Mutating a nanobody against a mycobacterial helix-turn-helix protein

The target was a helix-turn-helix domain-containing protein from Mycobacteriaceae: MVTYERVWDALTTTPAEADELHARSQLLHALTSLVHTRGWSVEEAARHLHLTAVRTELLIAGDINAFSLDELRALDDLTRTPGG

The starting nanobody, numbered sequentially along its chain, was: QVQLVESGGGSVQPGESLRLSCQASGRISDLKFMAWYRQAPGKQRELVARIGKYGATRYGDSAWGRFTISRDNTRNTVYLQMTSLNVEDTAVYYCNGADHYFAIYFPEYGYWGRGTQVTVSS

All structures and binding effects described here were computed predictions rather than measurements.

The first candidate was F33V, at a CDR1 phenylalanine with no consistent target contact. Put simply, the binder was predicted to stick less tightly, and the starting design remained the parent sequence. The variant could not be placed reliably on the target. Phe33 may have supported the binding loops, though its contacts offered no explanation.

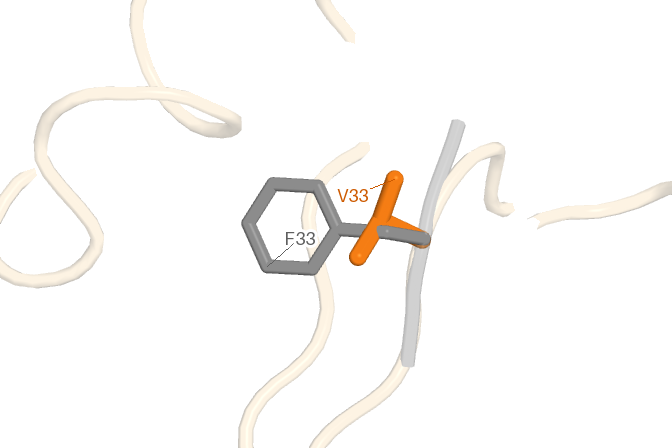
F33V laid onto the parent's pose, with the old side chain gray and the new one orange; target residues, blue in close-ups, were too distant to draw. Each close-up shows one of several predicted models, with close polar atoms joined by dashes; the text goes by what most predictions agree on, which may be fewer bonds.

Next came Y54V in CDR2. Tyr54 lay against target Val42, Ala53, Val54 and Glu57, hydrogen-bonded to Glu43, and made a backbone hydrogen bond with Glu57. The predicted effect on binding was strongly unfavorable, and no dependable complex emerged. Valine probably lacked both the breadth to cover that patch and a polar group for Glu43.

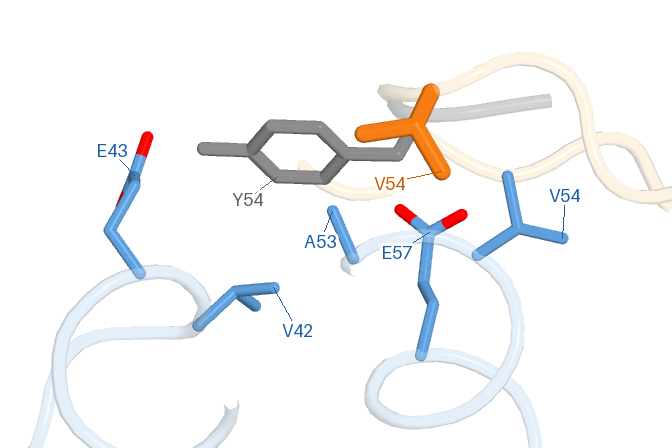
Y54V laid onto the parent's pose, with target Val42, Glu43, Ala53, Val54 and Glu57.

K53E+R58Q replaced two positive CDR2 residues. Lys53 had a backbone hydrogen bond with target Glu57, and Arg58 a salt bridge with target Asp63. The pair was expected to bind about as tightly as the parent sequence and was not kept. Glu53 preserved the backbone bond but brought a like charge near Glu57, while Gln58 only grazed target Ala61 and Asp63. The salt bridge seemed dispensable, unless opposing effects had cancelled.

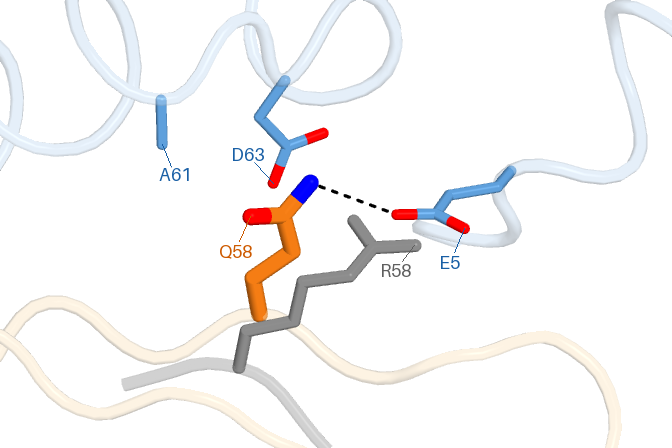
R58Q with target Glu5, Ala61 and Asp63.

Y101F removed a hydroxyl from CDR3, where Tyr101 rested on target Val42, Glu57 and Ile60 and hydrogen-bonded to Glu57. Introducing it sharply lowered the predicted affinity and left the binder's position uncertain. Since the ring remained, the hydroxyl and its bond were probably what mattered.

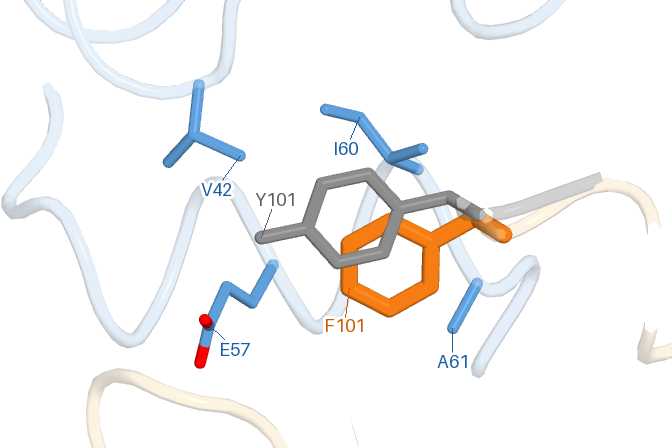
Y101F with target Val42, Glu57, Ile60 and Ala61.

G55L+H100E changed Gly55 in CDR2, which had a backbone hydrogen bond with target Glu57, and His100 in CDR3, which had no lasting contact. This binder was predicted to stick more tightly and became the parent sequence. Leu55 kept the backbone bond, Glu100 found no regular partner, and binder Tyr54 lost its packing against target Val54. Those contacts did not explain the gain, and neither mutation could be credited alone.

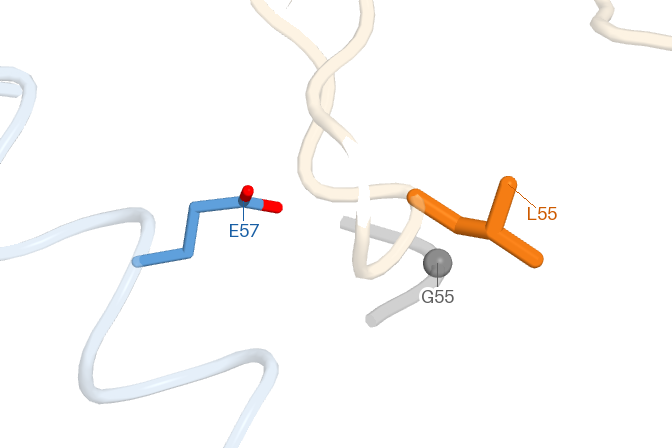
G55L with target Glu57.

Then came A56N+F106Y. Ala56 in CDR2 nestled against target Glu57 and Leu58, with a backbone hydrogen bond to Glu57, whereas Phe106 in CDR3 had no consistent contact. The computed effect on binding was strongly unfavorable, with no reliable placement of the binder. Asparagine may have been too large for alanine's space, although the other mutation could have contributed.

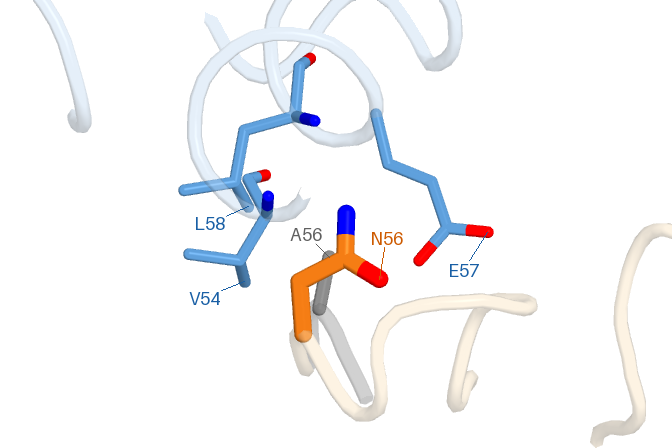
A56N laid onto the parent's pose, with target Val54, Glu57 and Leu58.

A56H+R58V changed that same closely fitted alanine along with Arg58, which by now only brushed target Asp63. The prediction was a much looser binder than the parent sequence, again without a trustworthy complex. Both larger replacements for Ala56 had accompanied large losses, suggesting crowding, but neither was tested alone.

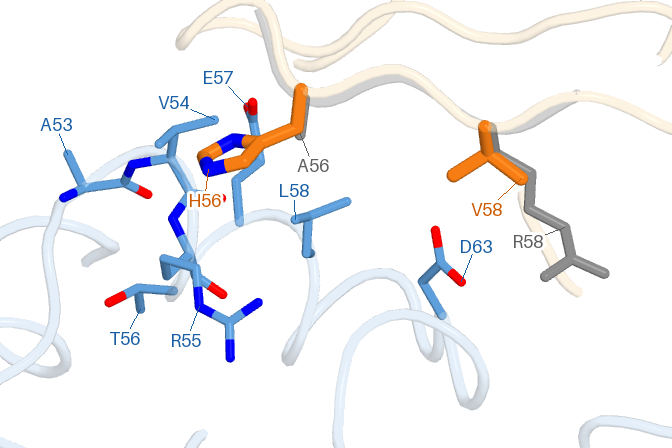
A56H+R58V laid onto the parent's pose, with target residues including Val54, Glu57, Leu58 and Asp63.

K53E+Y109D involved Lys53, with its backbone bond to target Glu57, and Tyr109, a CDR3 residue without a regular target partner. Introducing the pair left the predicted affinity about the same, so the parent sequence stayed. Glu53 held the backbone bond, and Asp109 made no lasting contact. Elsewhere, binder Tyr54 regained target Val54, and binder Phe102 settled against target Val35 and His36. Added contacts alone evidently did not ensure an improvement.

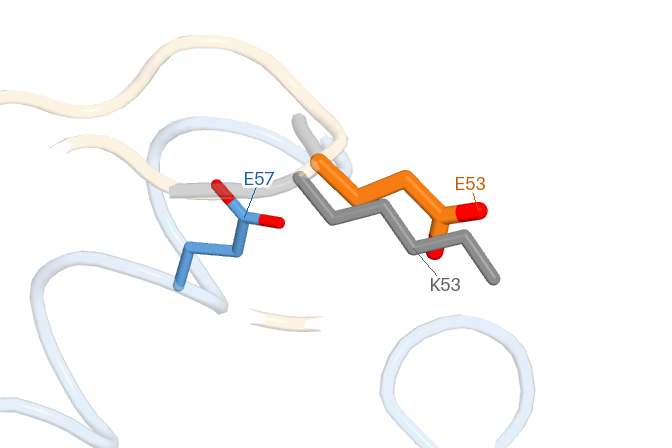
K53E with target Glu57.

R58Q+Y109D combined the same mutation of the noncontacting Tyr109 with replacement of Arg58, which lightly touched target Asp63. Put simply, the modelled binder stuck more tightly, and both mutations entered the parent sequence. Gln58 skimmed target Ala61 and Asp63, and Asp109 again had no stable contact. The extra packing by binder Tyr54 and Phe102 reappeared, hinting that the shared Y109D influenced the loops indirectly. Still, each mutation had also appeared in a neutral pair, so the gain could not be assigned to either.

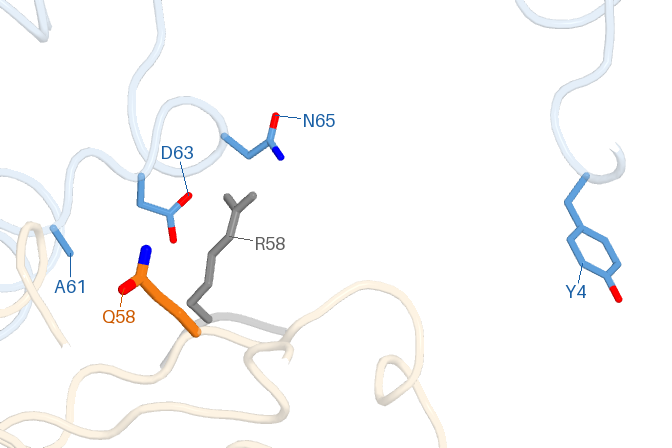
R58Q with target Tyr4, Ala61, Asp63 and Asn65.

The next candidate was K53E alone, with Lys53 still making its backbone bond to target Glu57. The predicted effect on binding was favorable, and the mutation was carried forward. Glu53 retained that bond, though it sat near the like charge of target Glu43. Binder Gln58 now leaned on target Ala61, binder Tyr101 moved its hydrogen bond to the backbone of Glu57, and binder Tyr105 lost its bond to target Gly62. A small shift in fit seemed a likelier reason than charge attraction. Because both earlier pairs containing K53E were neutral, the benefit probably depended on the surrounding sequence.

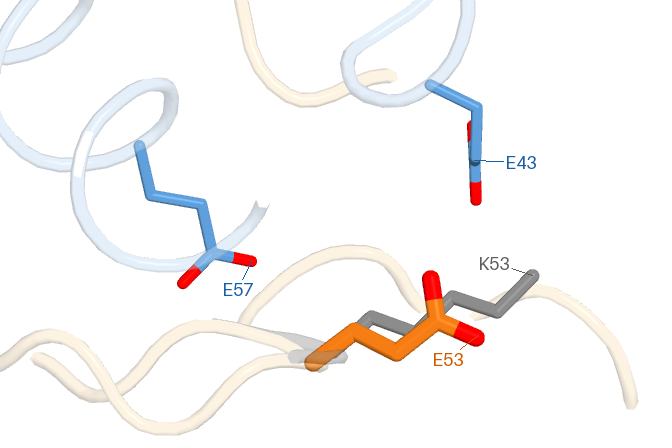
K53E with target Glu43 and Glu57.

F102I replaced a CDR3 ring that lay across target Thr32, Val35, His36 and Ile60. Relative to the parent sequence, it was expected to give a looser binder. Ile102 reached only His36, and several shifts seen with K53E were reversed. The smaller, branched side chain apparently could not span this helical surface as the flat ring had.

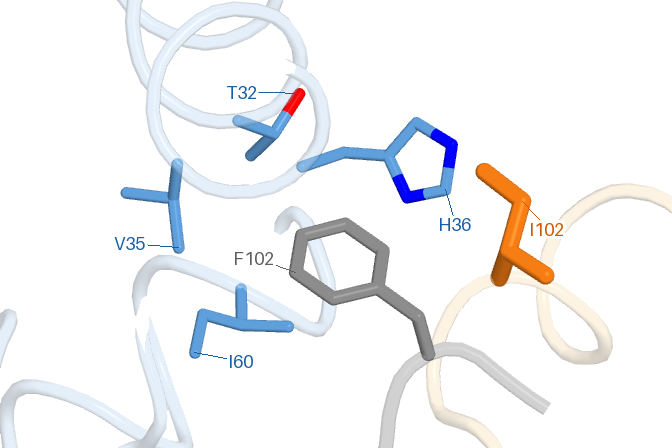
F102I with target Thr32, Val35, His36 and Ile60.

In K32R+Y105L, the original Lys32 of CDR1 had only glancing contact with target Glu43 and Glu57. Tyr105 of CDR3 hydrogen-bonded to the backbone of target Ile60 and Ala61 and rested against Ala61. Introducing the pair greatly lowered the computed affinity. Arg32 just grazed Glu57, and Leu105 held no consistent contact. Leucine's side chain cannot form hydrogen bonds, making the lost tyrosine the likelier cause, though it was not isolated.

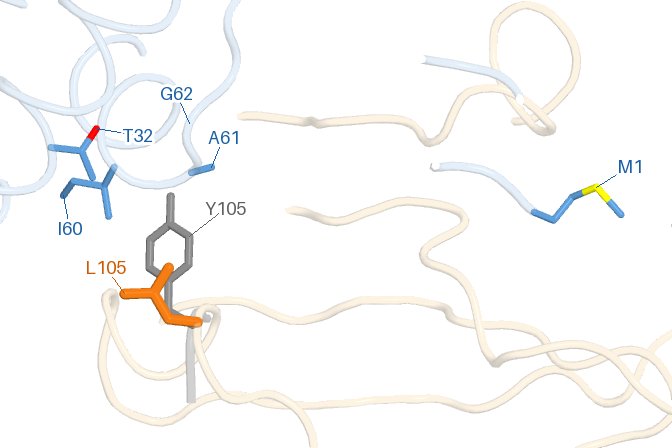
Y105L with target Met1, Thr32, Ile60, Ala61 and Gly62.

L55G+Y101F restored glycine where Leu55 had a backbone bond with target Glu57. It also altered Tyr101, which covered target Val42, Glu57 and Ile60 and bonded to the Glu57 backbone. The binder was predicted to stick far less tightly. Gly55 kept its backbone bond, while Phe101 stayed on Val42 and Ile60 but lost both interactions with Glu57. That agreed with Y101F alone, although the glycine may have added to the loss.

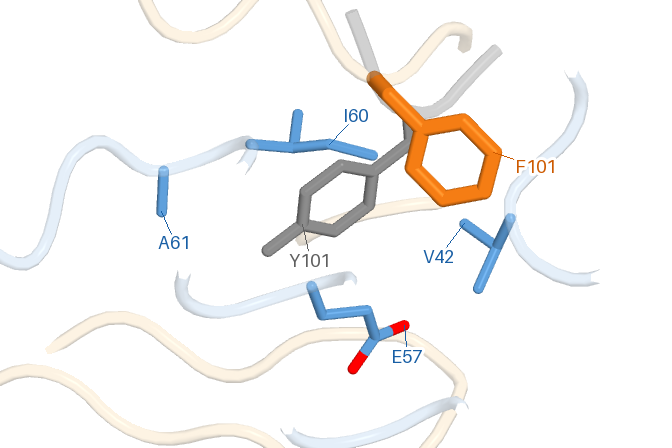
Y101F with target Val42, Glu57, Ile60 and Ala61.

Q58E+Y59I changed two CDR2 neighbors: Gln58, which lay against target Ala61, and Tyr59, which had no regular contact. The modelled effect on binding was strongly unfavorable. Glu58 scarcely reached Ala61, and Ile59 found no partner. Binder Leu55 and Tyr101 lost their bonds to target Glu57, and binder Tyr105 its packing against Ala61. Repulsion from target Asp63 was one possible reason, and a disturbed CDR2 structure was another.

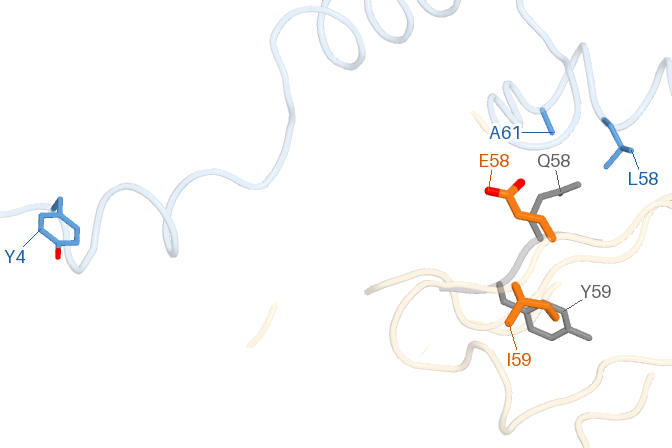
Q58E+Y59I with target Tyr4, Leu58 and Ala61.

G52D put an acidic side chain on a CDR2 glycine that just brushed target Glu57. It was predicted to make a much looser binder than the parent sequence, and no convincing complex resulted. Aspartate may have crowded the loop, repelled Glu57, or disfavored a backbone shape that glycine allowed.

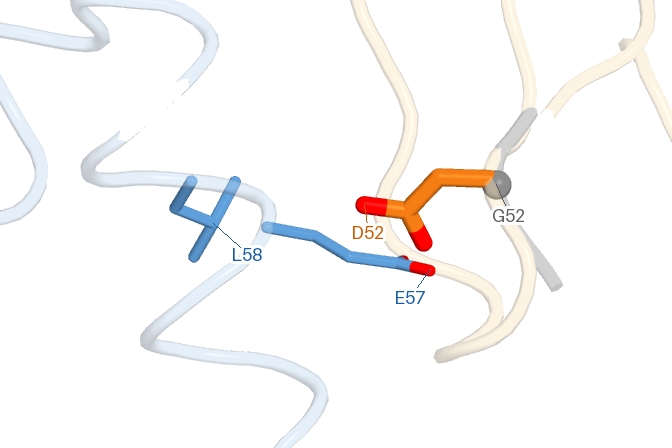
G52D laid onto the parent's pose, with target Glu57 and Leu58.

Q58N shortened the binder glutamine resting on target Ala61 by one carbon. Introducing it lowered the predicted affinity. Asn58 hydrogen-bonded to target Asp63, but neither it nor binder Tyr105 packed against Ala61. The new bond apparently did not repay the lost packing.

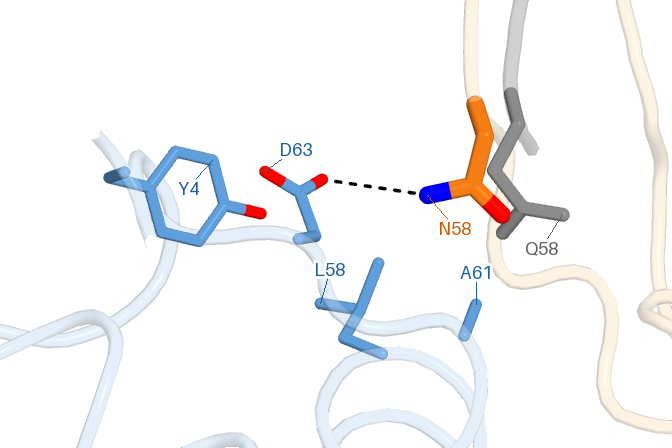
Q58N with target Tyr4, Leu58, Ala61 and Asp63.

The best design overall therefore carried K53E+G55L+R58Q+H100E+Y109D. It was predicted to bind far better than the starting nanobody, with moderate confidence in its modelled interface. Its sequence was: QVQLVESGGGSVQPGESLRLSCQASGRISDLKFMAWYRQAPGKQRELVARIGEYLATQYGDSAWGRFTISRDNTRNTVYLQMTSLNVEDTAVYYCNGADEYFAIYFPEDGYWGRGTQVTVSS

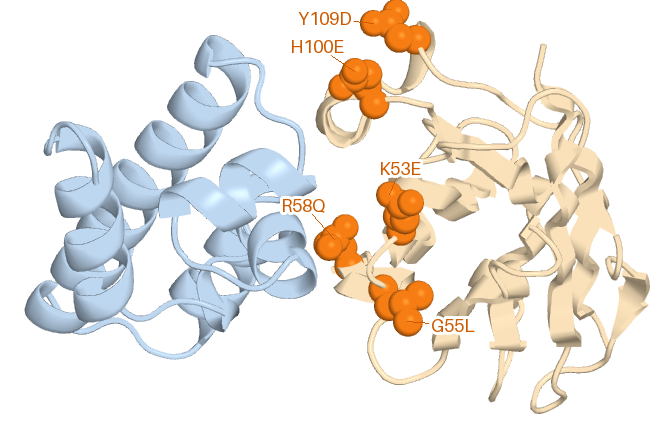
The final complex, with the target pale blue, the binder pale orange, and side chains that differ from the start as orange spheres.

So what did this target want? The predictions favored aromatic side chains on its helices. Binder Tyr54 covered the patch around target Val42 and bonded to Glu43, Tyr101 offered its hydroxyl to target Glu57, and Phe102 spanned the surface around target Val35 and His36. Tyr105 probably mattered too, bonding to the target backbone at Ile60 and Ala61, with binder Ile104 also against Ala61.

In CDR2, the predictions favored backbone bonds from binder positions 53 through 56 to target Glu57, with small residues at Gly52 and probably Ala56. Glu53 helped in the final background, and neutral glutamine suited position 58. Leu55, Glu100 and Asp109 arrived only in pairs, so their separate value remained unknown. The predictions argued against trading the contacting rings or binder Phe33 for aliphatic side chains, removing the Tyr101 hydroxyl, crowding target Glu57, and shortening Gln58 or, less certainly, making it acidic.